The target is an archaeal alpha/beta fold hydrolase, possibly just one domain of the full protein. The site is made mostly of loops with a few helical stretches around them, and it mixes hydrophobic side chains with charged ones.

Target sequence: MLHGVSGSGEMITPLAQKIIPTGWDLFCPNAETPHHKRGFSWWPLENMEDKSRARGNGSHPYDSLDRAVYSLANVLPAGDLYICGFSQGGAMAMELLSTSAATRIKGLILLGTRVLRPLELKQSIADSEGVICWMHGVKDKIIDLEEARETPQIFEDAGWNVKRLEHEKGHMIPFALQDDLKSWLAHLK

The starting binder is a 65-residue, three-helix miniprotein: MTKEEKRKKFEKVFKKYKEDLIEEAKENGKELDDDDFKDQEEDLGLYLLNFPDETFERFVKQFLN

All structures and binding effects here are predicted from modelled interfaces, and none is measured. Each mutant is built on the best design so far, the incumbent, and compared with it. Mutations are always in the binder.

On the matter of R to D at position 58, predicted binding suffers. R58, in helix 3, only grazes target E10, and with aspartate there the model cannot place the binder reliably. Putting an acid near E10 may be the trouble, but no dependable structure confirms that. The starting design stays.

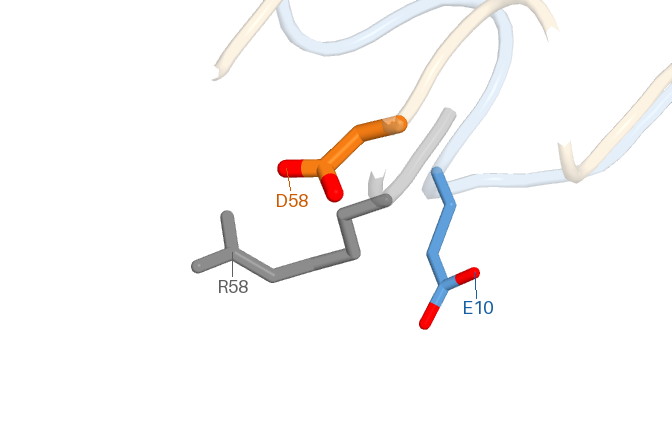
R to D at position 58 with target E10; in the close-ups the old side chain is gray, the new one orange and target residues blue. In every panel, a dashed line is a polar contact in that particular model; the text counts only contacts that most of the models share.

The mutant with L to Y at position 32 and Y to L at position 47 is predicted to bind on par with the incumbent. Loop residue 32 shifts from target K141 to I142. In helix 2, Y47 lies against target L15, F175 and Q178 and hydrogen bonds to the I173 backbone, whereas leucine meets P14 and F175 and cannot make that bond. Gains and losses may cancel, and neither mutation is kept.

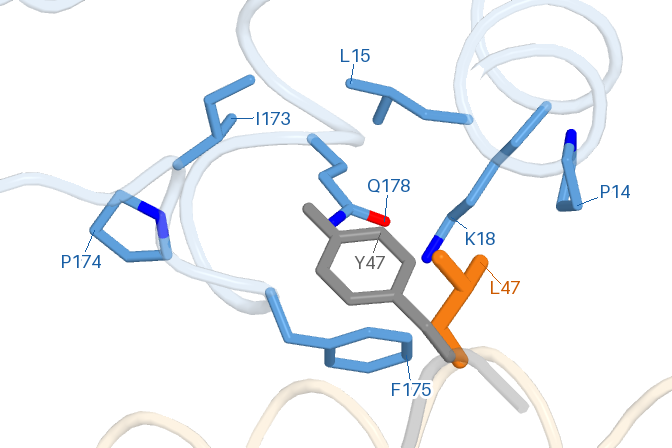
Y to L at position 47 with target P14, L15, I173, F175 and Q178.

The verdict on N to L at position 28 is improved predicted binding. In helix 1, N28 hydrogen bonds to target R114 and rests on I142, while leucine only brushes I142, so the local contacts don't explain the gain. Elsewhere, binder E23 and E24 lose contacts, but binder D33 and E42 form salt bridges with target K141 and K169, and binder Q40 bonds to the target's H171 backbone. The binder may simply be seated better. L28 is carried forward.

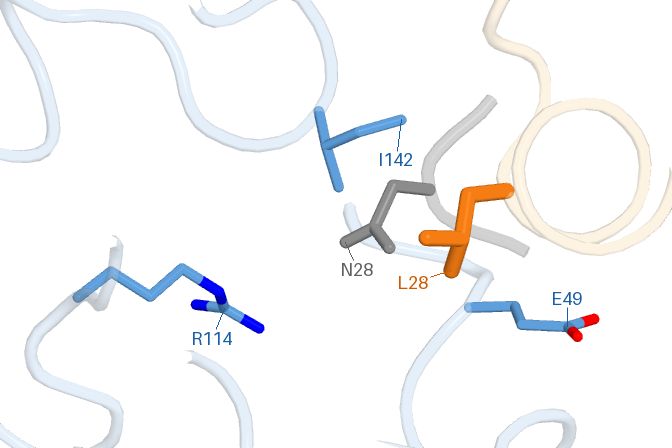
N to L at position 28 with target E49, R114 and I142.

Given D to N at position 43, the model expects improved binding. D43, in helix 2, forms a salt bridge with target K169 and a hydrogen bond to the F175 backbone. Asparagine gives up the bridge, sits against target M172 and P174, and bonds to the backbone of both I173 and F175. An amide can donate as well as accept hydrogen bonds, which probably suits this exposed backbone better than a carboxylate does. Target K169 still has a partner, as binder D39 takes over from E42. N43 joins the incumbent.

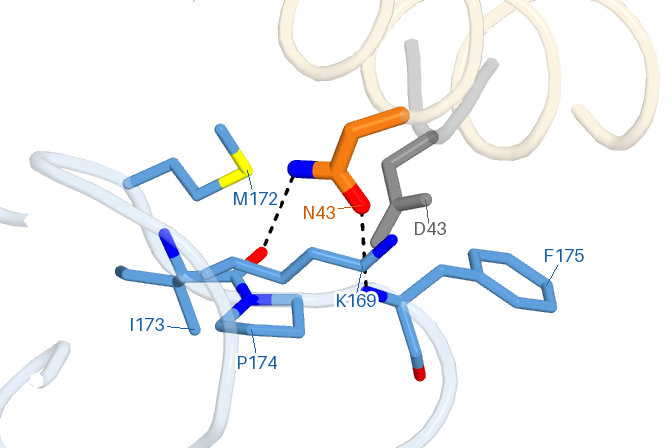
D to N at position 43 with target K169, M172, I173, P174 and F175.

As for Q to H at position 40, predicted binding is unaffected. Both side chains reach from helix 2 to target M172, but histidine lacks glutamine's hydrogen bond to the H171 backbone. That bond seems dispensable, at least while M172 stays covered. Q40 remains.

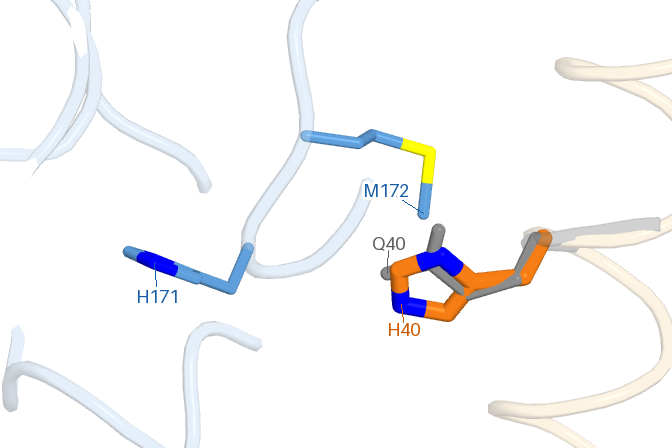
Q to H at position 40 with target H171 and M172.

The mutant with E to D at position 27 has computed binding level with the incumbent's. E27, in helix 1, skims target H36, M48 and K51, and the shorter aspartate settles against L45. Neither acid forms a salt bridge, which may be why length matters little. The mutation is not adopted.

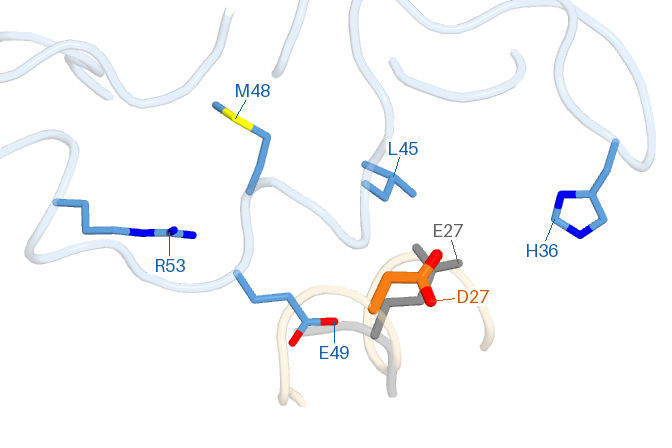
E to D at position 27 with target H36, L45 and M48.

For Q to F at position 62 together with F to Y at position 63, the verdict is stronger predicted binding. Both sit at the end of helix 3. Q62 hydrogen bonds to target S8 and touches M11, whereas phenylalanine spreads across G7, M11, R38 and G39. Glycines leave room for a flat ring to approach the backbone, so this looks like a good fit. Residue 63 keeps target R38 but lets go of M11. Binder F59 also gains target P14, and binder L28 gains target L45. The gain belongs to the pair, and both are carried forward.

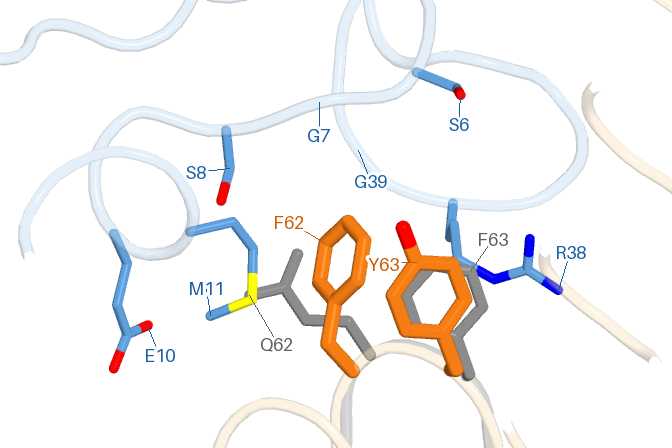
Q to F at position 62 and F to Y at position 63 with target G7, S8, M11, R38 and G39.

With K to H at position 30 and Y to W at position 63, the model expects diminished binding. Loop residue K30 leans on target I142, close to the like-charged R53. Histidine moves to target K141 and bonds to its backbone, while tryptophan finds only R38, as tyrosine does. In helix 1, binder E23 loses contacts with target H36 and K37, and binder L28 slides from target L45 to I142. That shift may be the cost, but it can't be pinned on either mutation. Both are dropped.

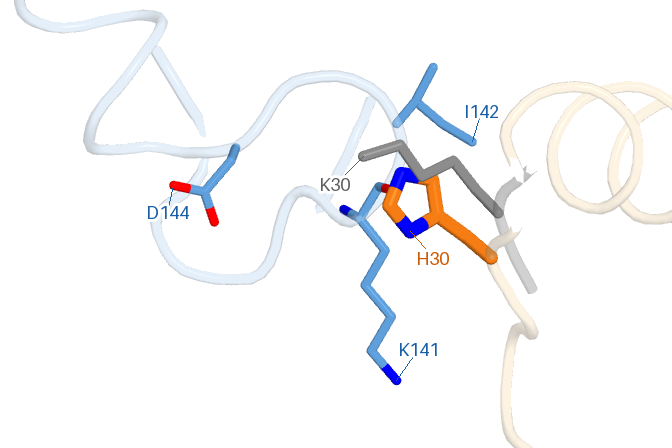
K to H at position 30 with target K141, I142 and D144.

On E to N at position 19, the prediction is that binding is unaffected. E19, in helix 1, hardly reaches target K37, and asparagine has no lasting partner. Binder E23 again loses its bond to target H36, so that loss alone seems tolerable. The incumbent stands.

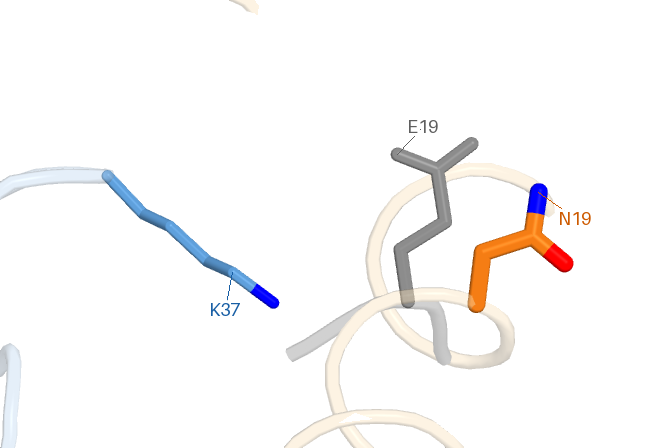
E to N at position 19 with target K37.

The mutant with N to E at position 43 is predicted to bind more weakly than the incumbent. Glutamate keeps target M172, P174 and the F175 backbone bond, but loses the bond to I173. It also takes the salt bridge with target K169 away from binder D39, so the charge pairing only changes hands. Like aspartate, it is a poor hydrogen bond donor, which plausibly explains why both acids trail the amide. N43 stays.

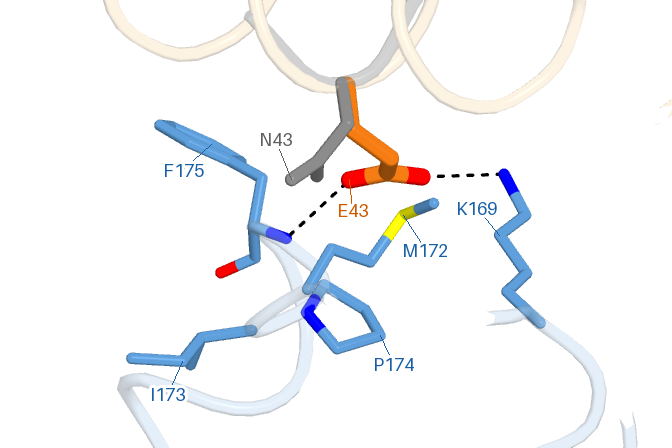
N to E at position 43 with target K169, M172, I173, P174 and F175.

The verdict on D to E at position 20 plus R to D at position 58 is greatly reduced predicted binding. D20, in helix 1, forms salt bridges with target K37 and R38, while the longer glutamate scarcely meets K37. D58 finds no stable partner, and nearby binder F62 comes off target G7 and G39. The mutation at 58 is already unfavorable alone in the starting design, so the share due to position 20 is uncertain, though the lost bridges probably add to the damage. Neither is kept.

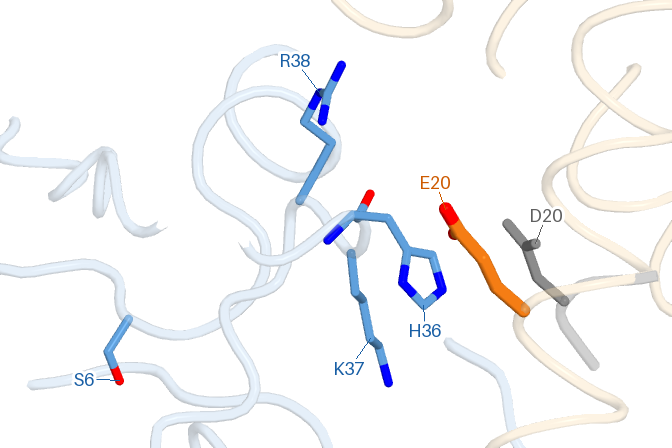
D to E at position 20 with target S6, H36, K37 and R38.

Given E to Q at position 31, the model expects unaltered binding. This loop residue is only marginally in touch with target K141 in either form, so its charge apparently contributes little. E31 is retained.

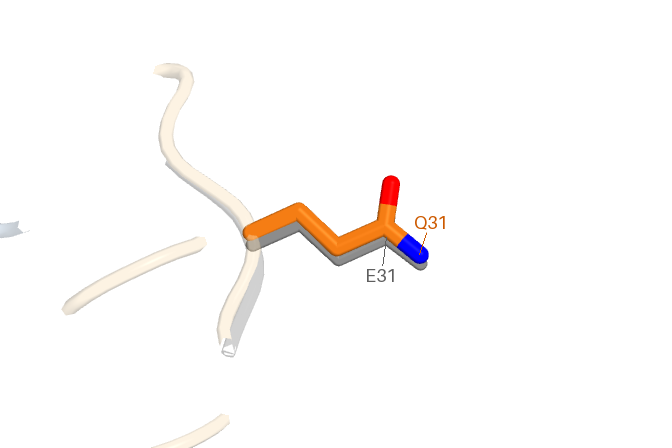
E to Q at position 31, with no target residue close enough to be drawn.

In the case of E to Y at position 27 and K to Y at position 30, predicted binding suffers. Y27 lies against target L45 and E46 and bonds to the E46 backbone, and Y30 covers target K141 and I142. As in the earlier mutant at position 30, binder L28 moves from target L45 to I142 and binder E23 no longer rests on target K37. The rings may displace helix 1, but the contacts give no clear cause. Both are discarded.

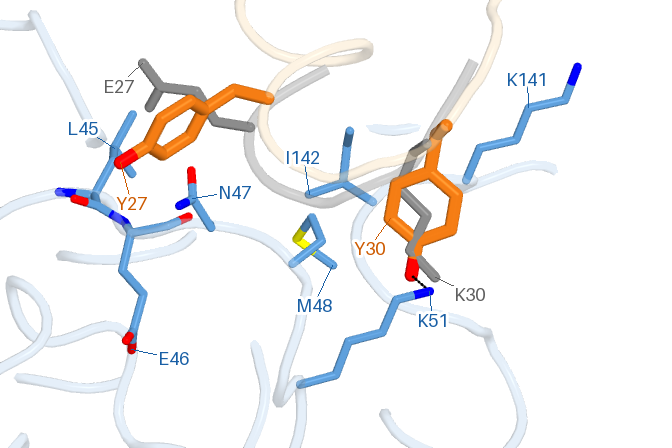
K to Y at position 30 and E to Y at position 27 with target L45, E46, K141 and I142.

The mutant with L to Y at position 28 and D to P at position 39 is computed to bind about as well as the incumbent. Residue 28 swaps target L45 and E49 for R114 and I142. In helix 2, proline forfeits D39's salt bridge with target K169 and only skirts M172. New contacts from binder E24 and A25 to target I142 may compensate. The incumbent is unchanged.

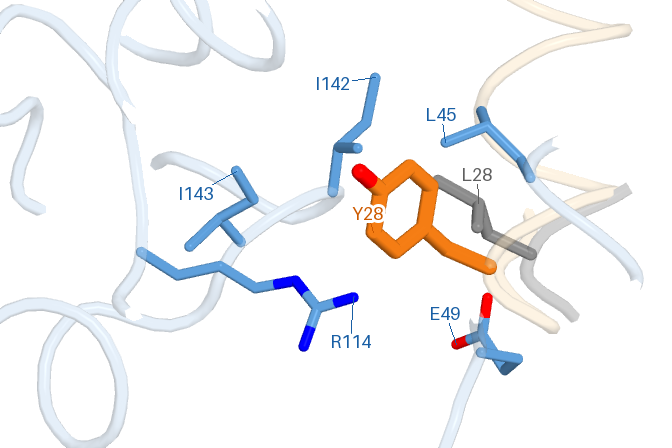
L to Y at position 28 with target L45, E49, R114 and I142.

For N to I at position 43, the verdict is a large drop in predicted binding. The model finds no trustworthy placement for this binder. Isoleucine is branched and nonpolar, so it cannot replace asparagine's bonds to the backbone of target I173 and F175, and it would likely bury those polar groups without a partner. N43 is kept.

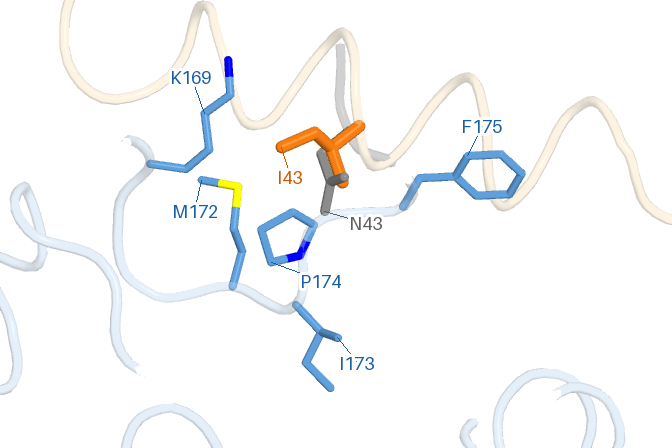
N to I at position 43 with target K169, M172, I173, P174 and F175.

With L to A at position 32, the model expects diminished binding. L32 rests against target K141, and alanine has no consistent contact. Binder D33 and D36 also lose their salt bridges to that lysine. A bulky residue here probably helps hold the loop and K141 in register, which fits tyrosine being tolerated in the earlier double mutant. L32 stays.

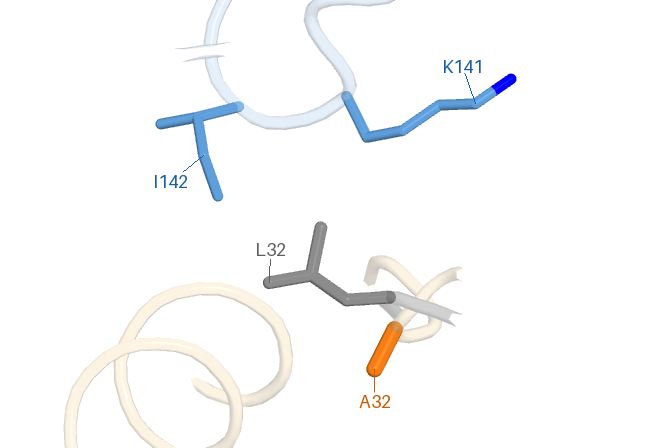
L to A at position 32 with target K141 and I142.

On the matter of F to D at position 62, predicted binding suffers. The ring's coverage of target G7, M11, R38 and G39 disappears, and aspartate ends up beside the negative E10. Binder F59 also loses target P14. Lost packing and charge repulsion probably both count, so the mutation is not taken.

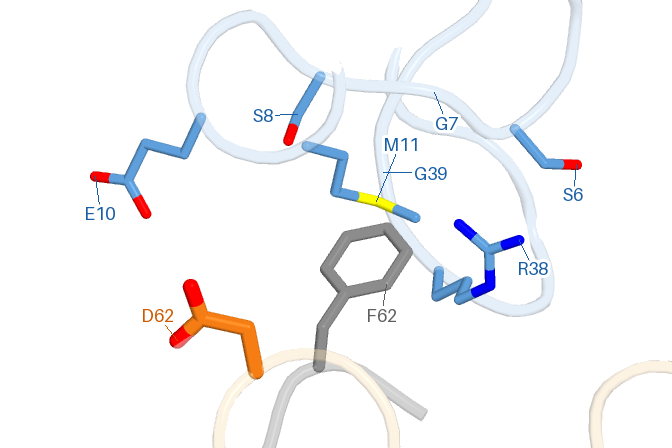
F to D at position 62 with target G7, E10, M11, R38 and G39.

The best design overall carries N to L at position 28, D to N at position 43, Q to F at position 62 and F to Y at position 63. It is predicted to bind far better than the starting design, and its modelled interface is a confident one.

Final sequence: MTKEEKRKKFEKVFKKYKEDLIEEAKELGKELDDDDFKDQEENLGLYLLNFPDETFERFVKFYLN

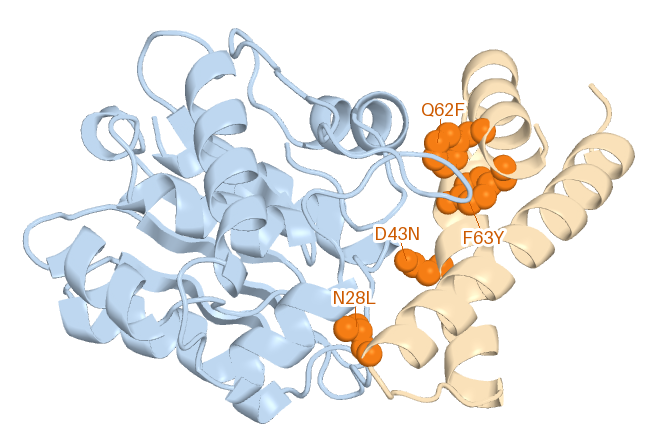
The final complex, with the target pale blue, the binder pale orange and the side chains that differ from the start as orange spheres.

So what does this target want? The predictions most clearly favor a small amide at binder position 43, bonded to the backbone of target I173 and F175. Acids do less well there, and isoleucine does far worse. Nearby, binder L46 and Y47 cover target F175. In helix 3, the predictions favor aromatics, with F62 over target G7, M11, R38 and G39, Y63 against R38, and F59 across M11 and P14. Aspartate at 58 or 62, near target E10, is best avoided.

The favored design meets the target's basic residues with acids: binder D20 and E23 at target K37 and R38, and binder D33 and D36 at target K141, backed by a bulky residue at 32. Leucine is preferred to asparagine at 28. Binder positions 19, 27, 31 and 40 tolerate the modest polar swaps tried, while both double mutants that put a ring at 30 are predicted to bind less well.